# A helical minibinder for chloroplastic 30S ribosomal protein 3

The target, chloroplastic 30S ribosomal protein 3 from Euglenaceae, is modelled with this sequence: METNFIILRFLWLEKSIAVSLDYSVENNSFPLTEYYFWPQSDAWDDIRIFLENSTWITQSESIYLLNTLTEVINYWQDKNEHDLKNLENAIKLFTRVRFVNS

The starting design is an 84-residue minibinder: QEEEEYAKIKRINMRRAYEFLLQMEEKYEKVMNDKDANPKDVKLVTILYKHAKKQFKRFLKGLSPEEVEKLIKKLKKEYEEERQ

In silico complex, binder last:
């Protein structure tokens, strides 16, 4: 059983969305990557490169994470404003990721 | 404005990388001192520890040895204060 898992962590910002990969072990969480930015930087490609270089992560999990990342980035990008209400809606839609507002 | 927000996130990234490195050092020590440790756990923790070191070293790029020492001392003090 998977008491360990990799989760996407997002910072919901006005002009960008930042993403990192975190590794959850029991009740602890570790940041596997720094936060990568979109659209000022290509966060999707940064995450892809990390996943491709991480042989201990299955291809199936990598595909799932990248598809989820695409969904969240598209959702963020489709909003005219990046206020708390849109963040709250994103949290409800993407229960399999973590959002941080700071 | 955007540049200031980006600088904040870069600083957050540096703190997170340092915290990860400390956590992986601790986990690595425990695994290496455990004679009954599962070989898969040893391999995984070793990979993560090496990754944590590489990740943190990226933030030290371009700094003088004196600047590195000062930065690490600051990060260590901040980390210890948050834990206690």
């Amino acid at each position: 059983m998977e008491t360990n898992f990799i989760i996407l962590r997002f910072l919901w910002l006005e002009k960008s969305i930042a993403v990192s990969l975190d590794y959850s072990v029991e009740n602890n969480s570790f940041p596997l990557t720094e936060y990568y930015f979109w659209p000022q930087s290509d966060a999707w490609d940064d995450i892809r490169i990390f996943l491709e270089n991480s042989t201990w992560i299955t291809q199936s999990e990598s595909i799932y994470l990248l598809n989820t990342l695409t969904e969240v980035i598209n959702y963020w990008q489709d909003k005219n404003e990046h206020d708390l209400k849109n963040l709250e809606n994103a949290i409800k839609l993407f229960t399999r990721v973590r959002f941080v507002n700071s | 404005q955007e540049e200031e927000e980006y600088a904040k996130i870069k600083r957050i990234n540096m703190r997170r990388a340092y915290e990860f490195l400390l956590q992986m050092e601790e986990k690595y020590e425990k695994v290496m001192n455990d004679k009954d440790a599962n070989p898969k756990d040893v391999k995984l923790v070793t990979i993560l520890y090496k990754h944590a070191k590489k990740q943190f070293k990226r933030f030290l790029k371009g700094l003088s040895p004196e600047e590195v020492e000062k930065l690490i001392k600051k990060l260590k003090k901040e980390y210890e204060e948050e834990r206690q």

The site consists of strands and their connecting loops. Binder helix 1 lies across the target's Leu11, Phe30, Pro31, Tyr35 and Phe37, with a salt bridge from binder Arg16 to target Asp22. Helix 2 meets the target's Tyr23, Trp56 and the loop from Leu32 to Glu34. All structures and binding outcomes described here are computed, not measured. Substitutions refer to the binder, and each trial builds on the best design so far.

## Helix 2 and the surfaces around it

With L44F+L48N, the binder is predicted to hold about as tightly as the starting design, which is kept. Leu44 touches only the target's Trp56, whereas Phe44 also reaches Tyr23, Phe30 and Leu32. Polar Asn48 retains the leucine's contact with Trp56 but loses Tyr23. The binder's His51 also gives up a backbone hydrogen bond to target Leu32, and its Gln55 leaves Thr33. Gains and losses may simply cancel.

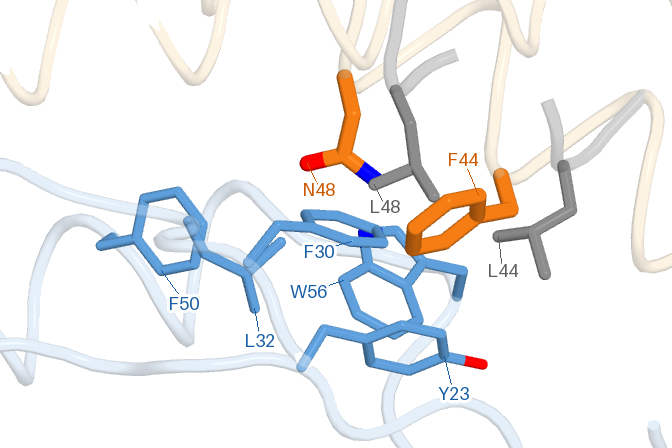
L44F+L48N beside target Tyr23, Phe30, Leu32, Phe50 and Trp56, with old side chains in gray, new ones in orange and target residues in blue. In every panel, a dashed line is a polar contact in that particular model; only those that persist from model to model count as bonds in the text.

For this binder, E29K+E78A is predicted to help binding, and both substitutions are carried forward. Neither position, in helices 1 and 3 respectively, touches the target steadily before or after. Elsewhere, binder Arg16 gains packing on target Arg9 and Gln55 hydrogen-bonds to the Pro31 backbone, while binder Ile12 and Asn13 lose contacts around Glu34 and Tyr35. This exchange does not clearly explain the gain.

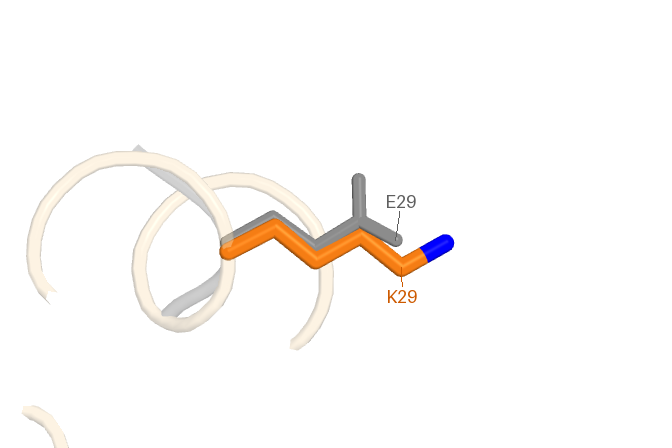
E29K, with the old binder laid onto the new pose and no target residue close enough to draw.

The complex bearing L44R+L48V is likely far looser than that of the best design so far. The two leucines cover the target's Tyr23 and Trp56, and without them no reliable pose emerges. A charged arginine and a shorter valine plausibly cover these rings poorly, though their effects cannot be separated.

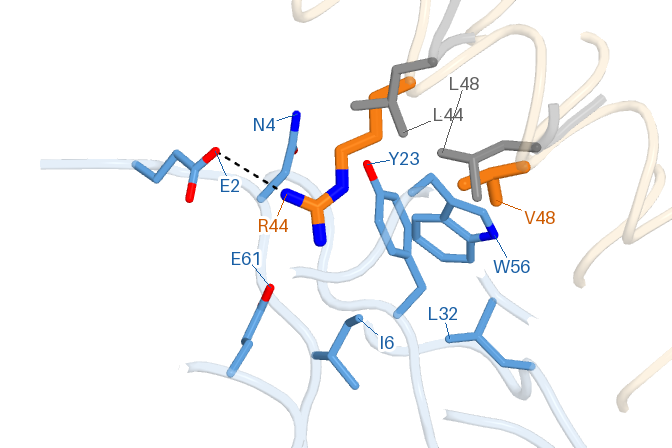
L44R+L48V with target residues including Tyr23, Leu32 and Trp56.

The E3D+H51I+Q55L variant's predicted affinity rises above the best design so far, and all three substitutions are kept. Position 3 stays clear of the target. His51 hydrogen-bonds to the target's Leu32 backbone and touches Leu32 and Phe50, whereas Ile51 packs against Leu32 and Trp56. Leu55 replaces the glutamine's backbone hydrogen bond to Pro31 with broader packing across Pro31, Thr33 and Glu34. Nonpolar coverage appears to suit this loop better than the hydrogen bonds it displaces.

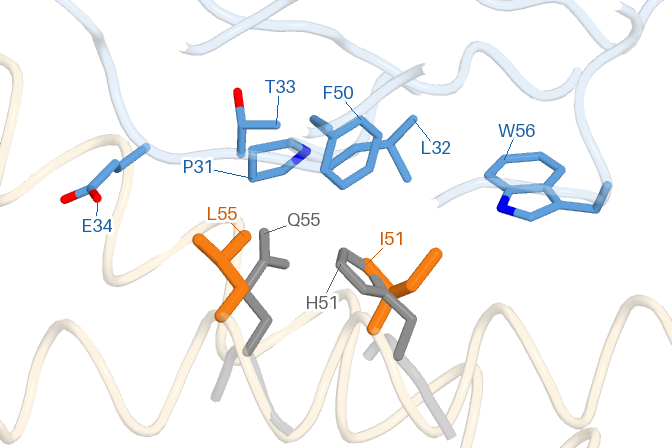
H51I+Q55L against target Pro31 to Glu34, Phe50 and Trp56.

## The first turns of helix 1 and the Pro31 loop

With E5Y+Y6H+R16S, the binder is expected to be far looser than the best design so far, and no dependable pose is found. Beforehand, binder Glu5 rests on target Ser102 and Tyr6 on Phe37, while Arg16 pairs with Asp22, hydrogen-bonds to the Ser29 backbone and lies against Pro31. Serine has neither arginine's reach nor its charge, which makes it a plausible cause, although the smaller ring at position 6 or the tyrosine at 5 could contribute.

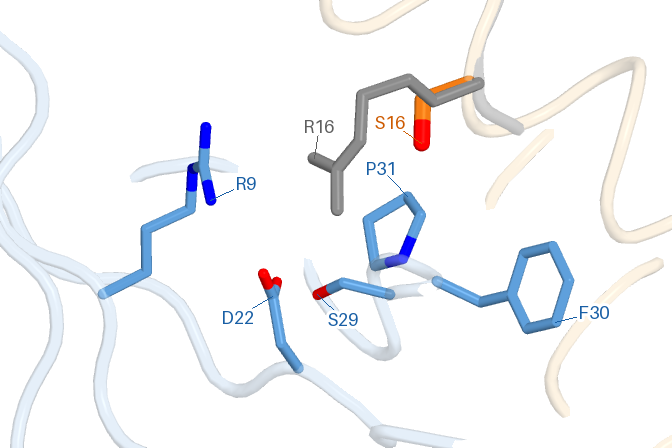
R16S, laid onto the earlier design's pose, with target Arg9, Asp22, Ser29, Phe30 and Pro31.

In the predictions, E2K+I51M hinders binding severely, again leaving the binder's placement uncertain. Glu2, near the amino terminus, hydrogen-bonds to target Ser16, and Ile51 sits against Leu32 and Trp56. Lysine may be unwelcome near the target's Lys15, or flexible methionine may fill the hydrophobic space less well than branched isoleucine.

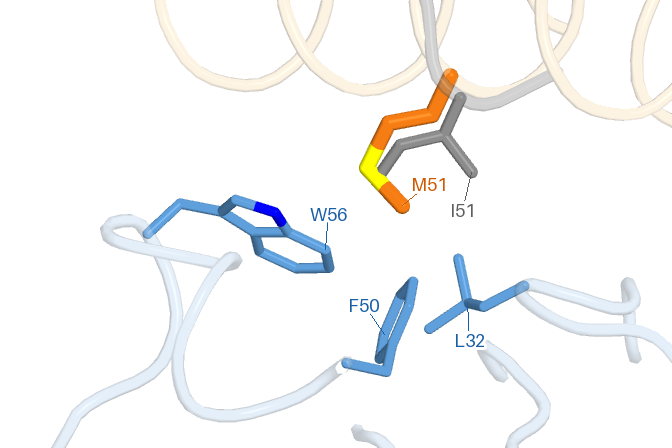
I51M beside target Leu32, Phe50 and Trp56.

The complex formed with L44V+L55I is likely about as tight as that of the best design so far, which stays in place. Val44 trades the target's Trp56 for Met1 and Tyr23, and Ile55 keeps only Thr33 of the leucine's partners. The pose shifts: binder Glu5 gains packing on Leu13 and hydrogen bonds to the Glu14 and Lys15 backbone, while binder Ile9, Gln23 and Ile51 lose Tyr35, Phe30 and Trp56, respectively. The new contacts may compensate for the lost ones.

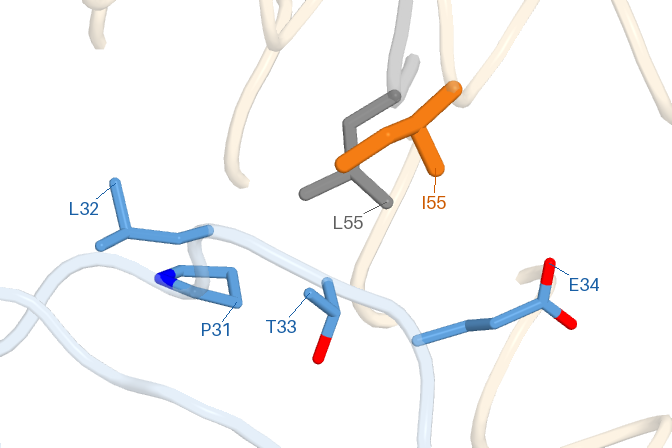
L55I beside target Pro31, Leu32, Thr33 and Glu34.

The computed affinity of the E2D+L55A variant sinks far below the best design so far. Asp2 exchanges the hydrogen bond to target Ser16 for a salt bridge with Lys15, and binder Asn13 gains contact with Glu34. Ala55, however, no longer reaches Pro31, Thr33 or Glu34. Uncovering this loop is the likelier cause, and the new salt bridge apparently cannot offset it.

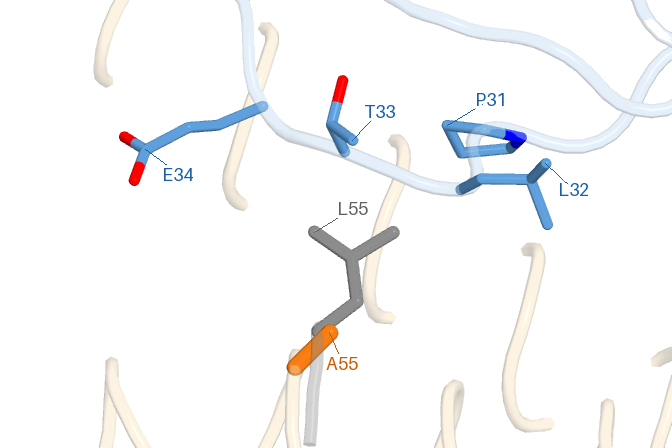
L55A beside target Pro31, Leu32, Thr33 and Glu34.

With E2N+Y18H, the binder is predicted to be tighter than the best design so far, and the pair is carried forward. Asn2 loses the hydrogen bond to target Ser16, and position 18 in helix 1 has no steady target contact as either residue. The contacts do not explain the improvement, but they suggest that the Ser16 bond is dispensable.

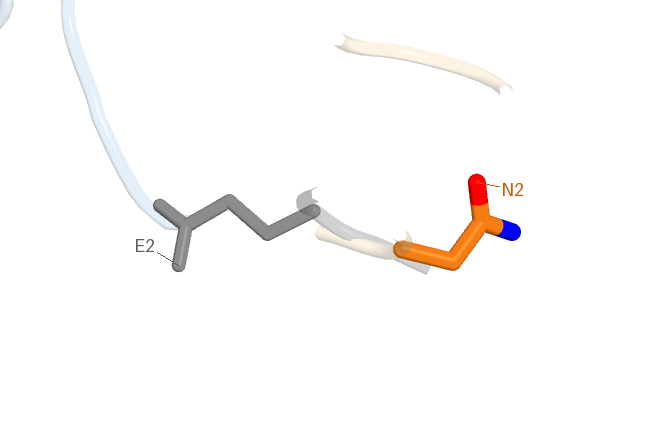
E2N, with the old binder laid onto the new pose and no target residue close enough to draw.

## The aromatic face under helix 1 and its margins

For this binder, A7D+I9V+E19K is predicted to hinder binding. Val9 keeps the isoleucine's contacts with target Leu11 and Tyr35 and adds Phe37, while positions 7 and 19 stay off the target. Binder Glu5 also gains contacts with Leu13 and Ser16, and Lys8 with Ser102. These gains do not account for the decline. One possibility is that aspartate, a poorer helix former than alanine, destabilizes helix 1.

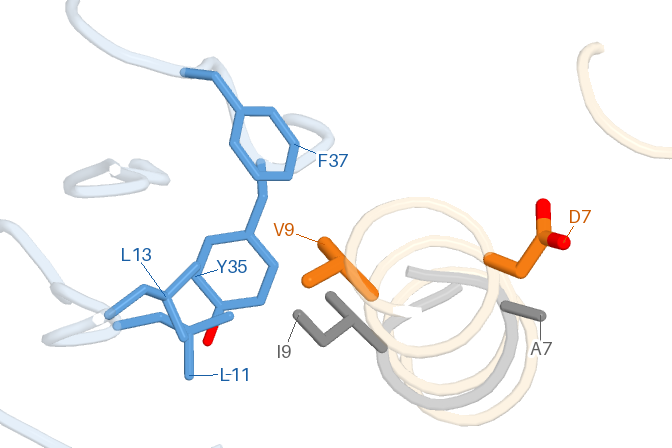
A7D+I9V with target Leu11, Leu13, Tyr35 and Phe37.

The complex bearing Q23E+K30A+G62A is likely far looser than that of the best design so far. Position 23 lies against target Phe30 as either residue, binder positions 30 and 62 make no steady target contact, and binder Phe59 newly touches Glu34. The contacts offer no clear cause. Gly62 sits in a loop, where alanine might restrict a backbone conformation that the fold needs.

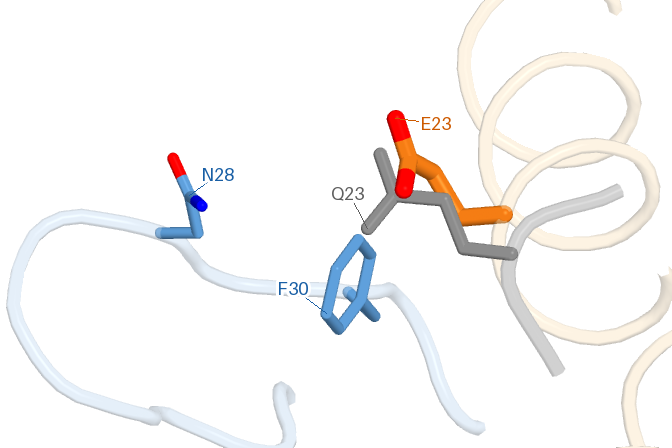
Q23E beside target Asn28 and Phe30.

The N13W+A17F+L55V variant's modelled affinity falls far below the best design so far, with no convincing pose. Asn13 packs against target Tyr35 and Ala17 only grazes Pro31, so large rings at these positions may crowd the interface. Valine also shortens the side chain that spans Pro31, Thr33 and Glu34. Any of the three could be responsible.

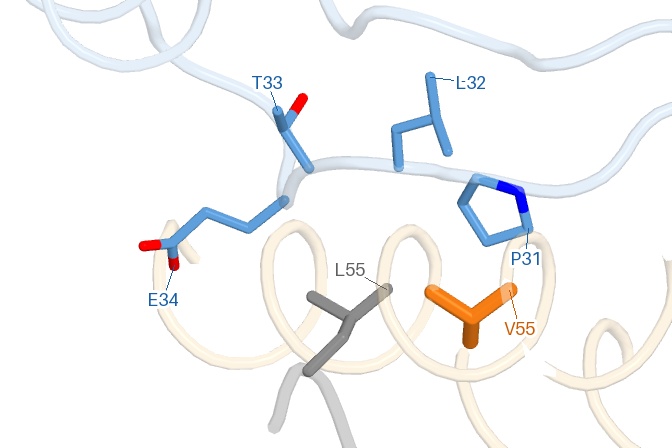
L55V, laid onto the earlier design's pose, with target Pro31 to Glu34.

With Q23E+F59L, the binder is expected to be tighter than the best design so far, and both substitutions are kept. Glu23 preserves the packing on target Phe30. In helix 2, Phe59 has no steady target contact and Leu59 only brushes Glu34, too little to explain the gain. Because Q23E appears here too, the earlier loss with Q23E+K30A+G62A probably involves K30A, G62A or both.

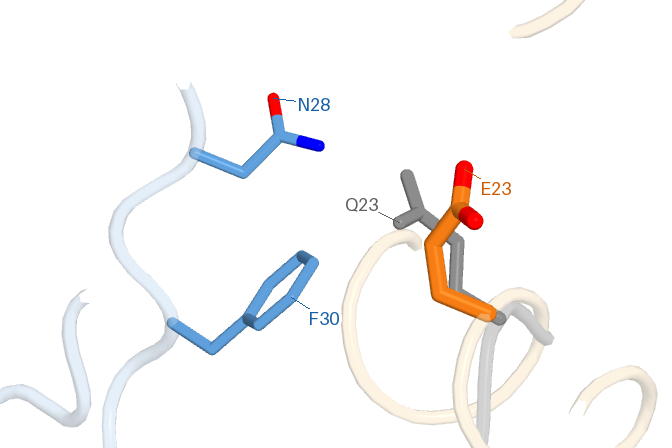
Q23E with target Asn28 and Phe30.

According to the predictions, E19M+D41E+I51A hinders binding greatly. Positions 19 and 41 remain away from the target. Ala51 loses the isoleucine's packing on Leu32 and Trp56, and binder Leu44 also separates from Trp56. The likeliest reading is that position 51 needs enough nonpolar bulk to seat helix 2 on this patch.

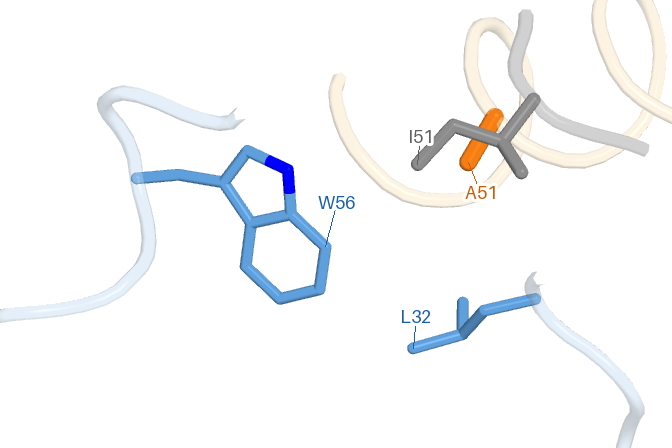
I51A beside target Leu32 and Trp56.

The complex formed with E5W+R16Y+E19L is likely far looser than that of the best design so far, and its pose cannot be established. Glu5 only skims target Leu13 and Glu19 has no steady partner, whereas Arg16 engages Arg9, Asp22, Ser29 and Pro31. Tyrosine, like serine, cannot form the Asp22 salt bridge, which seems valuable despite the nearby positive charge of Arg9. Both Arg16 variants also put an aromatic residue at position 5, so the inference remains tentative.

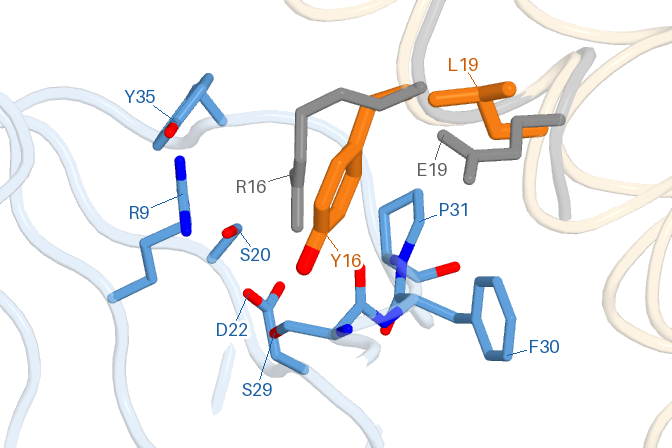
R16Y+E19L, laid onto the earlier design's pose, with target residues including Arg9, Asp22, Ser29 and Pro31.

The K8R+I9V+I72K variant's predicted affinity rises above the best design so far, and all three substitutions are retained. Lys8 has no steady contact, but Arg8 reaches the backbone of target Asn101 with a hydrogen bond. Val9 preserves packing on Leu11, Tyr35 and Phe37, and position 72 in helix 3 stays off the target. Binder Glu5 gains contacts with Leu13 and Ser16, and Tyr6 with Gln40. Valine at position 9 and these Glu5 contacts also occur in the weaker A7D+I9V+E19K variant, so the Arg8 bond is a plausible, though unisolated, source of the gain.

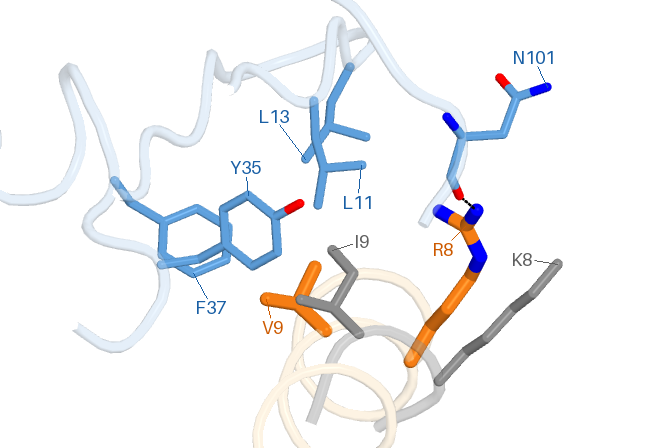
K8R+I9V with target Leu11, Leu13, Tyr35, Phe37 and Asn101.

## The interface as a whole

The best design overall carries E2N+E3D+K8R+I9V+Y18H+Q23E+E29K+H51I+Q55L+F59L+I72K+E78A. Its interface is confidently modelled, and it is predicted to bind far better than the starting design.

Its sequence is: QNDEEYARVKRINMRRAHEFLLEMEEKYKKVMNDKDANPKDVKLVTILYKIAKKLFKRLLKGLSPEEVEKLKKKLKKAYEEERQ

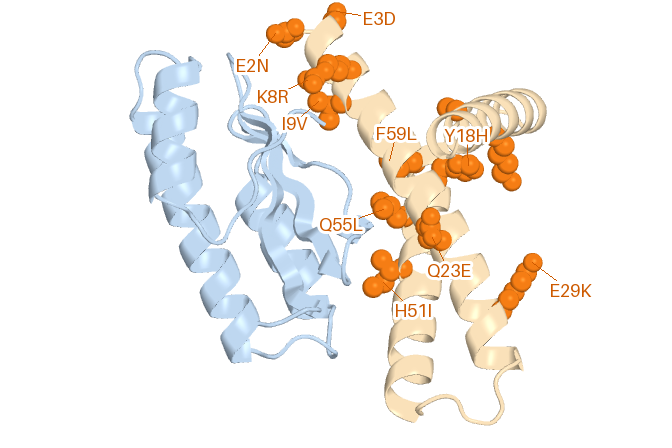
The whole final complex, with the target in pale blue, the binder in pale orange and side chains that differ from the start as orange spheres.

On helix 2, the predictions favor medium-sized aliphatic side chains: Ile51 against the target's Leu32 and Trp56, and Leu55 across Pro31, Thr33 and Glu34. The binder's Leu44, Ile47 and Leu48 cover target Tyr23 and Trp56, and its Arg58 pairs with Glu34. Phenylalanine or valine at 44, asparagine at 48 and isoleucine at 55 are tolerated in the combinations tried.

On helix 1, they favor keeping Arg16 opposite the target's Asp22, with valine or isoleucine at position 9 on Leu11, Tyr35 and Phe37. The binder's Tyr6 and Phe20 supply aromatic packing on Phe37 and Phe30, respectively, while its Glu5, Arg8 and Asn13 hydrogen-bond to Ser16 and to the backbones of Asn101 and Tyr35.

The predictions disfavor variants with alanine at 51 or 55, methionine at 51, arginine at 44 together with valine at 48, a replacement for Arg16, or large rings at 5, 13 and 17. Each of these cautions rests on combined substitutions, and positions off the interface can also shift the outcome. Overall, the modelled target favors close nonpolar coverage of its aromatic residues and the Pro31 loop, together with a long, positively charged side chain reaching Asp22.